Q: The target is an HxlR family transcriptional regulator from Paenibacillus: MSEHSEHNEEYEVCTEVIGEVLKIVAVKRAVHVIGELHDGPQRFNRLRRNLGNISTQSLTVILRHLEQNGIIQRQVMPTMPVTVEYSLTEQGREFEDVLNVIHDWGASRREHRTSLGKASSLSEK

The starting antibody Fv, numbered sequentially along each chain, is: VH: QVQLVQSGAEVKKPGSSVKVSCKASGYSFSSHNMSWVRQAPGQGLEWIGGILMVFDLTNYNAKFQGRVTITVDKSTTTAYMELSSLRSEDTAVYFCARVFIYSGSYSLDVWGQGTTVTVSS VL: DIQMTQSPSSLSASVGDRVTITCKASQSVQKYVAWYQQKPGKAPKFLIYAGSNRASGVPDRFSGSGSGTDFTLTISSLQPEDFATYFCQQTYSPPFTFGQGTKLEIK

The two are predicted to dock like this:
């Protein structure tokens, strides 16, 4: 009984860790923000324009989400007037490889399902 | 074994284009970004550009903007770099290199053997 | 663009010597510098990433250090196979520029 509870708790912790990572990618526009910041630090309005003039409200939510997850950092620059820039953290840069793997698996999965659909269609003939 | 194998040497006339291929094997091609680097005879290394695999998004050294196109064919695990409006200064060895992200560094861990492109009149 | 300036451009040394090659960035690149070794007619070989981490299979005599703008590559006891040209590269922000190279020759 208690050993079952301990093993069950281990599986729940594992699921929570995976879930935390998945929440980062669950926001579709968040992925595009990461891609734009690969080119170096950007101010809010430049990032808005590069994302196809995404609304200020939407971008604010995405940036807070990514910052809370340690993917980006917000830096106040000593300029006149003061400038705020967003950039990828070390974890944010490493997350690019995670995104590559997810995309590769998903693209392969999509091709496989398309091939099965074609094979099923040919079989019906 | 991770390997990048490039197409053979090319001799080109000024004003023409060259397209160099880079065939990847031994790893999941779409899992790592790719860069292109060149080296003129007796000179240093010059970063040409790269491609972000997840986004199909290219970035180029401004020196080559408008003359270079980097593409990939994921079905053949092959990357391409095309350089147009060639001139004698483009004579160089052209390398593809796999991007490796450890500790946040976009480092070039595996290189192709190089493709010599000679531009002469 | 971030410029990377290597020093010296060339040097002569003997087997067993300790050599130091420096690389200076025109602005901070944090820790994001890589080092490569290149022998004539060959592709560059990946040595060091993120300022100080050795790539797999790189001998302990190679070490990297630095952050911000000033970086060094040190070879603690030079071997015959170490005579080559060495390049630094900033890996912080595109374009990912290289230093001009340091040619290490046998004395």
């Amino acid at each position: 009984m208690s050993e079952h509870s301990e093993h069950n708790e281990e599986y729940e912790v594992c699921t929570e860790v995976i879930g935390e990572v998945l929440k980062i990618v669950a926001v579709k526009r968040a992925v595009h923000v990461i891609g734009e910041l690969h080119d170096g630090p950007q101010r809010f309005n430049r990032l808005r324009r590069n994302l196809g003039n995404i609304s200020t409200q939407s971008l604010t939510v995405i940036l807070r989400h990514l910052e809370q997850n340690g993917i980006i950092q917000r830096q106040v620059m000593p300029t006149m007037p003061v400038t705020v820039e967003y950039s990828l953290t070390e974890q944010g840069r490493e997350f690019e490889d995670v995104l590559n793997v997810i995309h590769d698996w998903g693209a392969s999965r999509r091709e496989h399902r398309t091939s099965l659909g074609k094979a099923s269609s040919l079989s019906e003939k | 074994q991770v390997q990048l194998v490039q197409s053979g040497a090319e001799v080109k006339k000024p004003g023409s284009s060259v397209k160099v291929s880079c065939k990847a094997s031994g790893y999941s091609f779409s899992s790592h970004n790719m860069s292109w680097v060149r080296q003129a005879p007796g000179q240093g290394l010059e970063w040409i550009g790269g491609i972000l695999m997840v986004f199909d998004l290219t970035n180029y050294n401004a020196k080559f903007q408008g003359r270079v196109t980097i593409t990939v064919d994921k079905s053949t695990t092959t990357a391409y770099m095309e350089l147009s409006s060639l001139r004698s200064e483009d004579t160089a060895v052209y390398f593809c290199a796999r991007v490796f992200i450890y500790s946040g560094s976009y480092s070039l861990d595996v290189w192709g053997q190089g493709t010599t492109v000679t531009v002469s009149s | 663009d971030i410029q990377m300036t290597q020093s010296p451009s060339s040097l002569s040394a003997s087997v067993g010597d300790r050599v130091t090659i420096t690389c200076k960035a025109s602005q901070s690149v944090q820790k994001y510098v890589a080092w490569y070794q290149q022998k004539p007619g060959k592709a560059p070989k990946f040595l060091i990433y993120a300022g100080s981490n050795r790539a797999s299979g790189v001998p302990d005599r190679f070490s990297g250090s630095g952050s911000g703008t000033d970086f060094t590559l040190t070879i603690s006891s030079l071997q015959p196979e170490d005579f080559a040209t060495y390049f630094c590269q900033q890996t912080y922000s595109p374009p990912f520029t290289f230093g001009q190279g340091t040619k290490l020759e046998i004395k």

All structures and changes in binding here are predictions, not measurements. How does the first round, VH Leu57Lys, fare?

A: It scores above the start and becomes the working design. In CDR-H2, leucine only grazes target Gly35, whereas lysine forms a salt bridge with target Asp39. Pairing a long, positive side chain with that acid probably explains the gain, though hydrogen bonds also rearrange elsewhere.

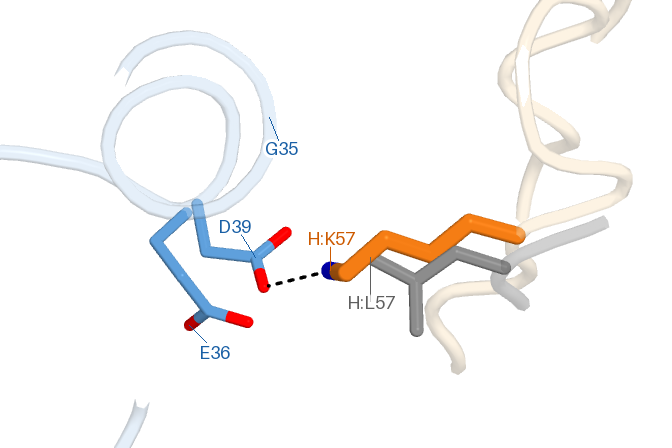
VH Leu57Lys beside target Gly35, Glu36 and Asp39, with the old side chain gray, the new one orange and target residues blue. Only one of the repeated predictions is pictured each time, with dashes for its possible hydrogen bonds; the discussion ignores those that don't recur across predictions.

Q: What about VH Leu52Tyr + Phe55Lys + Ile101Tyr?

A: That scores far below the working design. Beforehand, VH Leu52 rests against target His38 and Glu96, VH Phe55 covers target Val31, His32 and Gly35, and VH Ile101 meets target Arg93, Glu94 and Asp97. The variant cannot be placed reliably, so crowding and lost hydrophobic contact are only possible explanations.

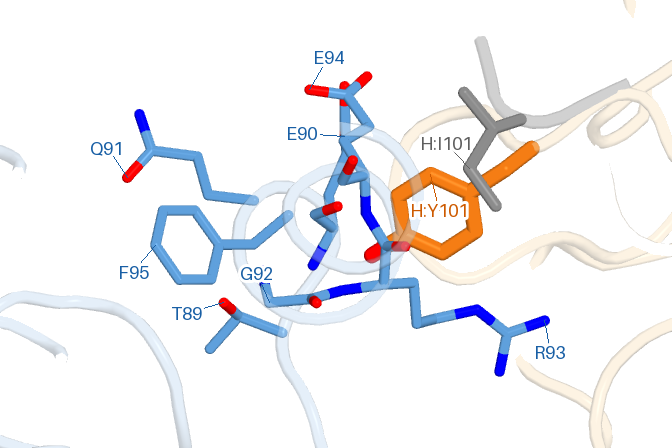
VH Ile101Tyr, laid onto the earlier pose, near target Arg93 and Glu94.

Q: And VL Ser93Thr?

A: It scores about the same, so serine stays. This CDR-L3 serine skims target Asp39, Gly40 and Pro41. Threonine adds a hydrogen bond to that aspartate's backbone, with no evident benefit.

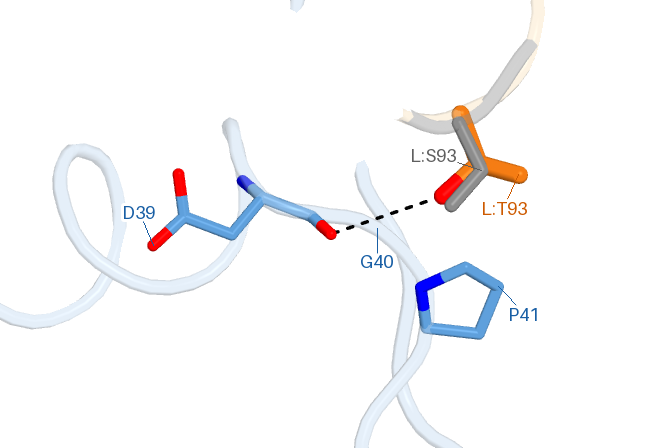
VL Ser93Thr beside target Asp39, Gly40 and Pro41.

Q: How does VL Lys31Ile compare?

A: It is inferior by the score. The CDR-L1 lysine forms a salt bridge with target Glu90, while isoleucine finds no lasting contact, suggesting that the charge pair matters.

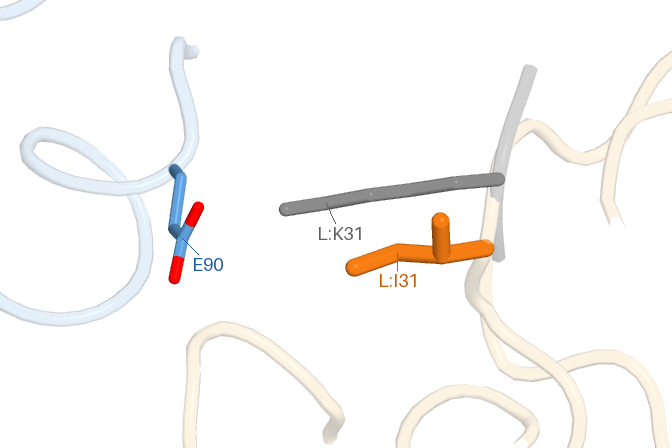
VL Lys31Ile beside target Glu90.

Q: What happens with VH Asn59Asp + VH Ser105Asp + VL Thr91Ile?

A: They score far below the working design. Originally, VH Asn59 hydrogen-bonds to target Asp39, while target Arg93 brushes VH Ser105 and bonds to the VL Thr91 backbone. No dependable pose emerges afterward. An aspartate facing target Asp39 could be repelled, but that edit is not isolated.

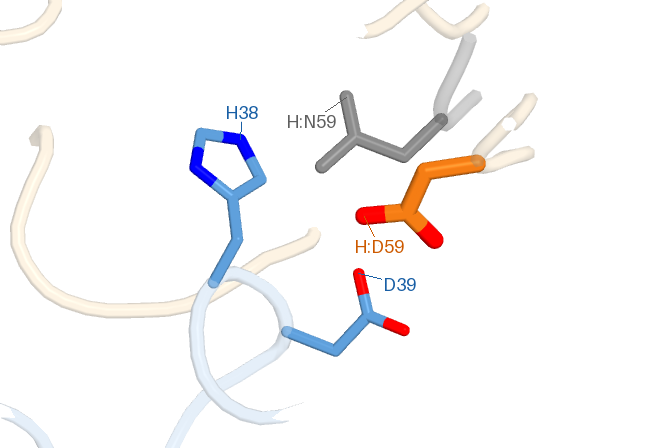
VH Asn59Asp beside target His38 and Asp39.

Q: And VH Ile101Val + VL Pro94Ala?

A: The pair is superior by the score, and both edits enter the working design. In CDR-H3, the shorter valine keeps contact with target Glu94 and Asp97 but gives up Arg93. In CDR-L3, alanine still sits against target Asp39 and adds a hydrogen bond between their backbones. Proline lacks a backbone NH to donate, so its replacement may help, although the two effects cannot be separated.

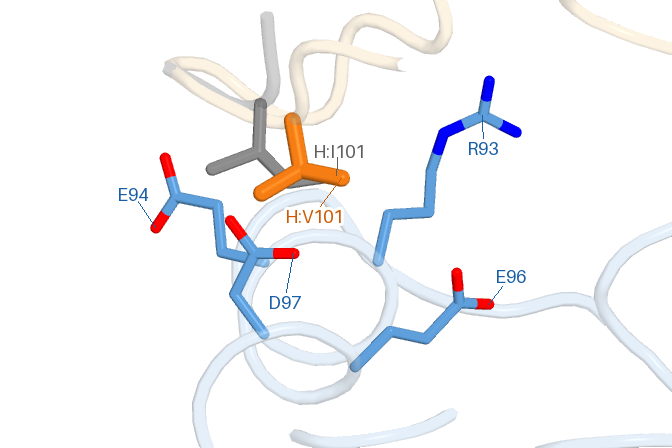
VH Ile101Val beside target Arg93, Glu94 and Asp97.

Q: What does VL Tyr32Glu do?

A: By the score, it is far inferior. The CDR-L1 tyrosine lies against target Arg93, and with glutamate the complex has no trustworthy pose. Arginine's flat, charged end often favors aromatic rings, and an opposite charge apparently cannot replace that contact.

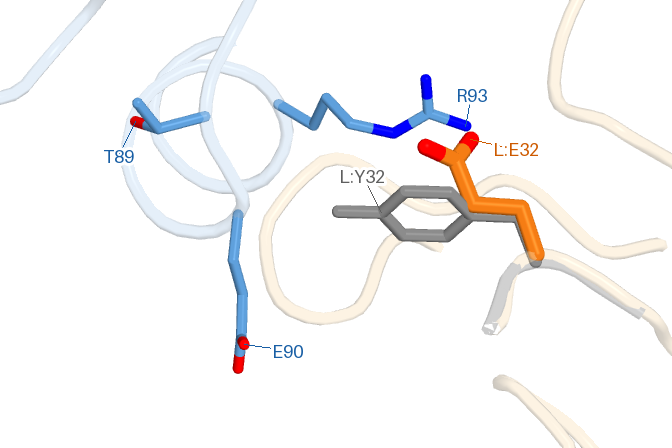
VL Tyr32Glu, laid onto the earlier pose, near target Glu90 and Arg93.

Q: How about VH Asn33Tyr + Val101Ile + Tyr106His?

A: This round scores far below the working design, and the pose shifts. VH residue 33, in CDR-H1, trades hydrogen bonds with target Glu96 and Asn100 for contacts with His38 and Asp39. VH residue 101 loses its packing against target Glu94 and Asp97. VH Tyr106 bonds to target His38 and Glu96 and leans on Arg93, whereas histidine merely grazes target His38 and Asp39. Disrupting this central network plausibly outweighs the new contacts.

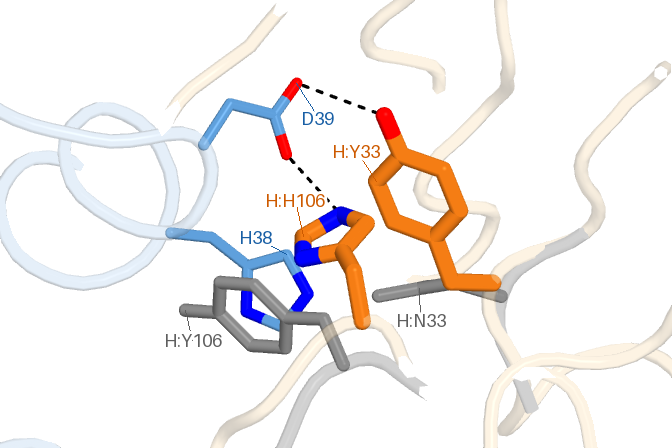
VH Tyr106His + Asn33Tyr near target His38 and Asp39, with the old binder laid onto the new pose.

Q: And VH Val54Tyr + Phe55Leu + Val101Ile?

A: Together they score above the working design, and all are carried forward. Like valine, VH Tyr54 touches target Leu99 and His103 and bonds through its backbone to Asn100. It also reaches target Val31 and Gly35 and hydrogen-bonds to Glu96. VH Leu55 preserves phenylalanine's contacts with target Val31 and His32, and the restored VH Ile101 regains target Arg93. Tyrosine filling space between two helices is a plausible contributor, though it is not tested alone.

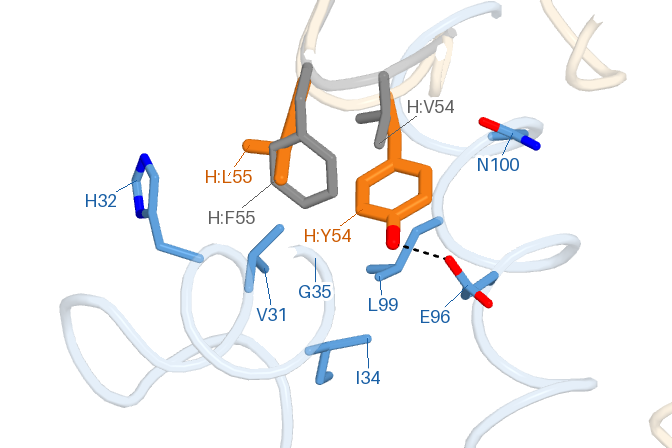
VH Val54Tyr + Phe55Leu among target Val31, His32, Gly35, Glu96, Leu99 and Asn100.

Q: What comes of VH Asn33Asp + VH Val99Ile + VL Asn53Lys?

A: The combination is far inferior by the score. Of the original residues, only VH Asn33 holds a steady contact, its hydrogen bond to target Asn100. Aspartate might be unwelcome near target Glu96, but the variant's placement is too uncertain to show a cause.

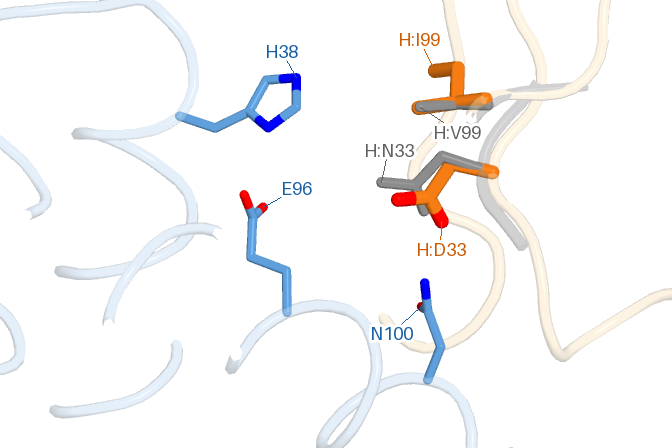
VH Asn33Asp + Val99Ile, laid onto the earlier pose, near target His38, Glu96 and Asn100.

Q: And VH Asn33Ser + Leu55Tyr + Ile101Thr?

A: That scores below the working design. Serine drops the bond to target Asn100. Tyrosine leaves target Val31, lying along His32, Gly35 and Glu36 and bonding to the last. Threonine exchanges packing against target Arg93, Glu94 and Asp97 for a hydrogen bond to Asp97. The new polar contacts seem not to repay the losses.

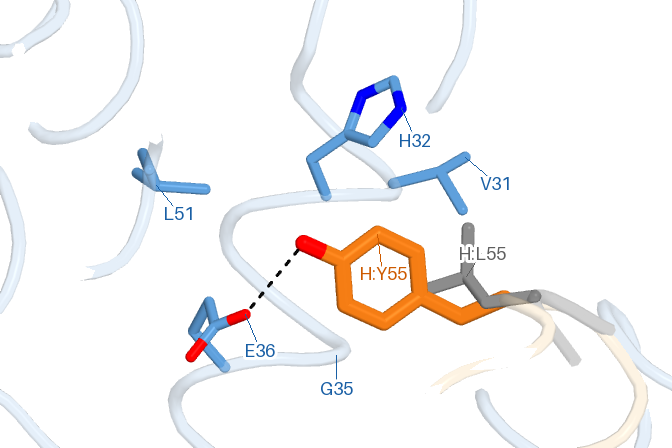
VH Leu55Tyr beside target Val31, His32, Gly35 and Glu36.

Q: How does VH Leu52His + Tyr54Asn + Tyr102Asn fare?

A: It is inferior by the score. Histidine keeps target His38, loses Gly35, and bonds to Asp39 and Glu96. VH Asn54 retains only target Asn100 and His103, and neighboring VH Leu55 loses target Val31 and His32. VH residue 102 hardly reaches target Glu94 either way. Reduced CDR-H2 packing is a likely cost.

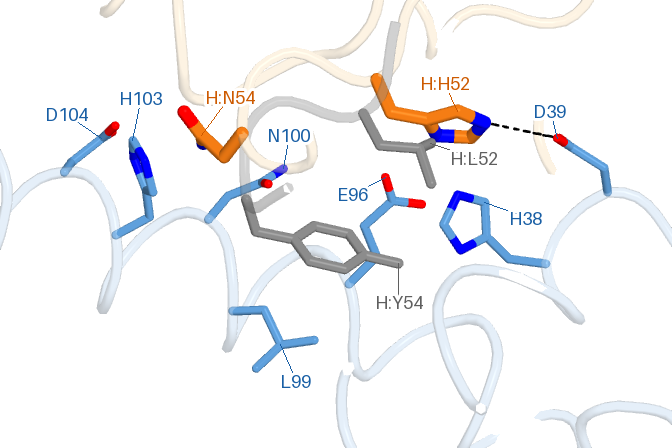
VH Tyr54Asn + Leu52His near target His38, Asp39, Glu96, Asn100 and His103.

Q: What about VH Tyr54Asn + VL Ser93Asn?

A: This pair also scores below the working design. VH Asn54 touches target Leu99, Asn100 and His103 but lacks tyrosine's reach to Val31, Gly35 and Glu96. VL Asn93 settles against target Pro41, which serine only skims. Both rounds that remove VH Tyr54 suggest its ring is valuable, though neither isolates it.

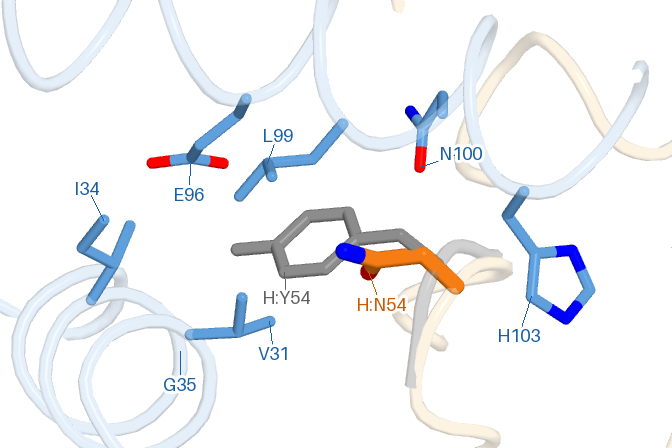
VH Tyr54Asn among target Val31, Gly35, Glu96, Leu99, Asn100 and His103.

Q: And VL Thr91Lys + Tyr92Leu?

A: The score is about level, and the working design stands. VL residue 91 keeps its bond to target Arg93, presumably because it uses the backbone. Leucine loses tyrosine's packing against target Pro41 and its backbone bond to Arg93. The contacts do not explain why that costs so little.

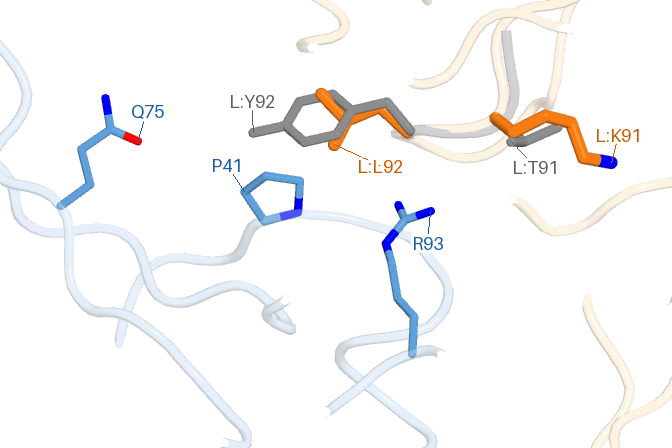
VL Tyr92Leu + Thr91Lys near target Pro41, Gln75 and Arg93.

Q: What happens with VH His32Leu + VL Tyr92Gln?

A: By the score, the pair is inferior. VH residue 32 loses its faint contact with target Asn100. Glutamine keeps the backbone bond to target Arg93 but leaves Pro41. Since the previous round tolerates losing that packing, the cost may lie in the hydrogen bonds that VH Ser28, Tyr54 and Ser103 lose to target Asp104, Asn100 and Glu94, respectively.

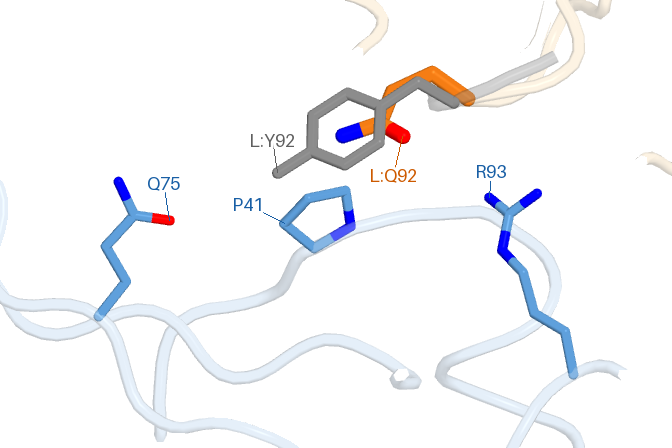
VL Tyr92Gln near target Pro41, Gln75 and Arg93.

Q: How about VH Asn33Thr + Leu55Asp + Gly104Asn?

A: It scores far below the working design, with no reliable pose. The edits replace a hydrogen-bond partner of target Asn100, put charge where leucine covers target Val31 and His32, and enlarge a CDR-H3 glycine whose backbone bonds to target Arg93 and Glu94. Any of these could be responsible.

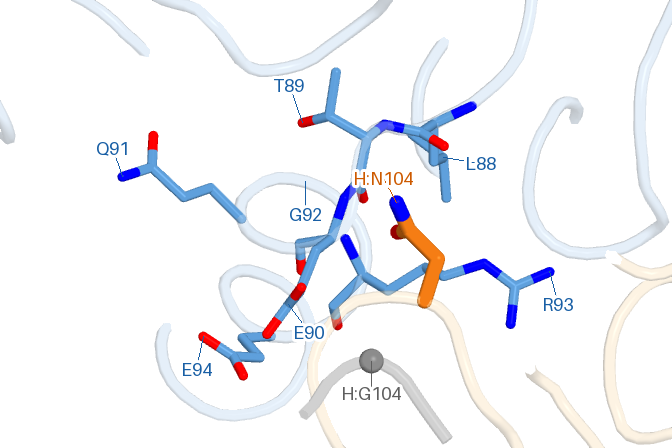
VH Gly104Asn, laid onto the earlier pose, near target Glu90, Arg93 and Glu94.

Q: And VH Leu52Asn + Gly104Glu?

A: This is far inferior by the score, and its pose is unresolved. Asparagine replaces the leucine lying against target Gly35 and His38. Glutamate adds bulk and negative charge where glycine nestles against target Arg93 and Glu94. That spot may lack room for a side chain, although the glycine is never changed alone.

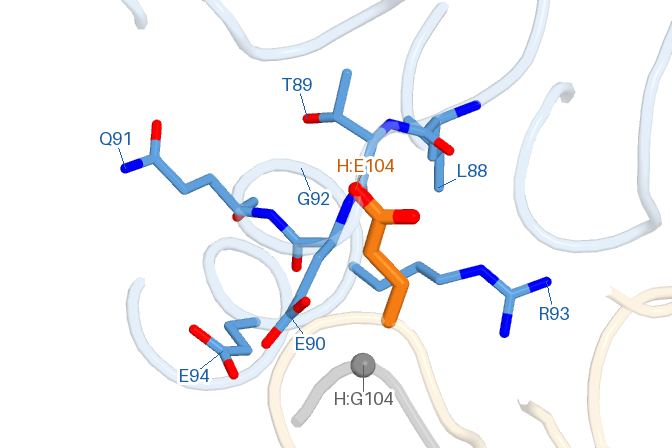
VH Gly104Glu, laid onto the earlier pose, near target Glu90, Arg93 and Glu94.

Q: Which design is best overall?

A: The working design from round nine, which scores far above the start and has a confidently predicted interface. It carries VH Val54Tyr + VH Phe55Leu + VH Leu57Lys + VL Pro94Ala: VH: QVQLVQSGAEVKKPGSSVKVSCKASGYSFSSHNMSWVRQAPGQGLEWIGGILMYLDKTNYNAKFQGRVTITVDKSTTTAYMELSSLRSEDTAVYFCARVFIYSGSYSLDVWGQGTTVTVSS VL: DIQMTQSPSSLSASVGDRVTITCKASQSVQKYVAWYQQKPGKAPKFLIYAGSNRASGVPDRFSGSGSGTDFTLTISSLQPEDFATYFCQQTYSAPFTFGQGTKLEIK

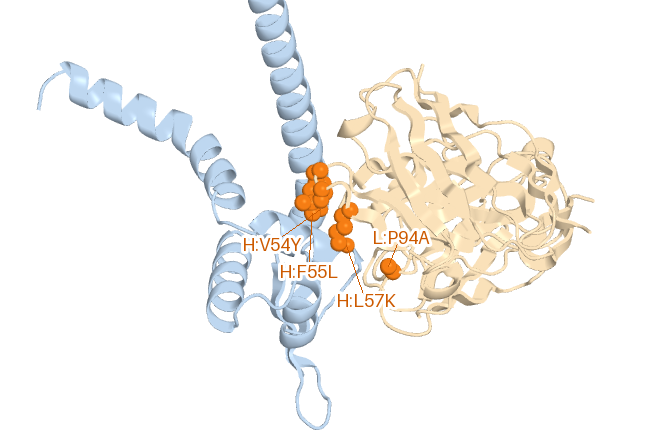
The final complex, with the target pale blue, the binder pale orange and side chains that differ from the start as orange spheres.

Q: What does this target want from a binder?

A: The predictions favor positive charge facing its acids: VH Lys57 at target Glu36 and Asp39, and VL Lys31 at target Glu90. They also favor an aromatic ring, VL Tyr32, against target Arg93. Single edits support all three.

Less directly, they favor tyrosines that both pack and hydrogen-bond at VH 54 and 106, aliphatic side chains against the helices at VH 52, 55 and 101, and VH Asn33 facing target Asn100. Small residues appear to suit the backbone bonds made by VH Gly104 and VL Ala94, while VL 91 to 93 tolerate some variation.

The predictions discourage adding acids against this largely acidic surface, enlarging VH Gly104, or trading close VH packing for extra hydrogen bonds.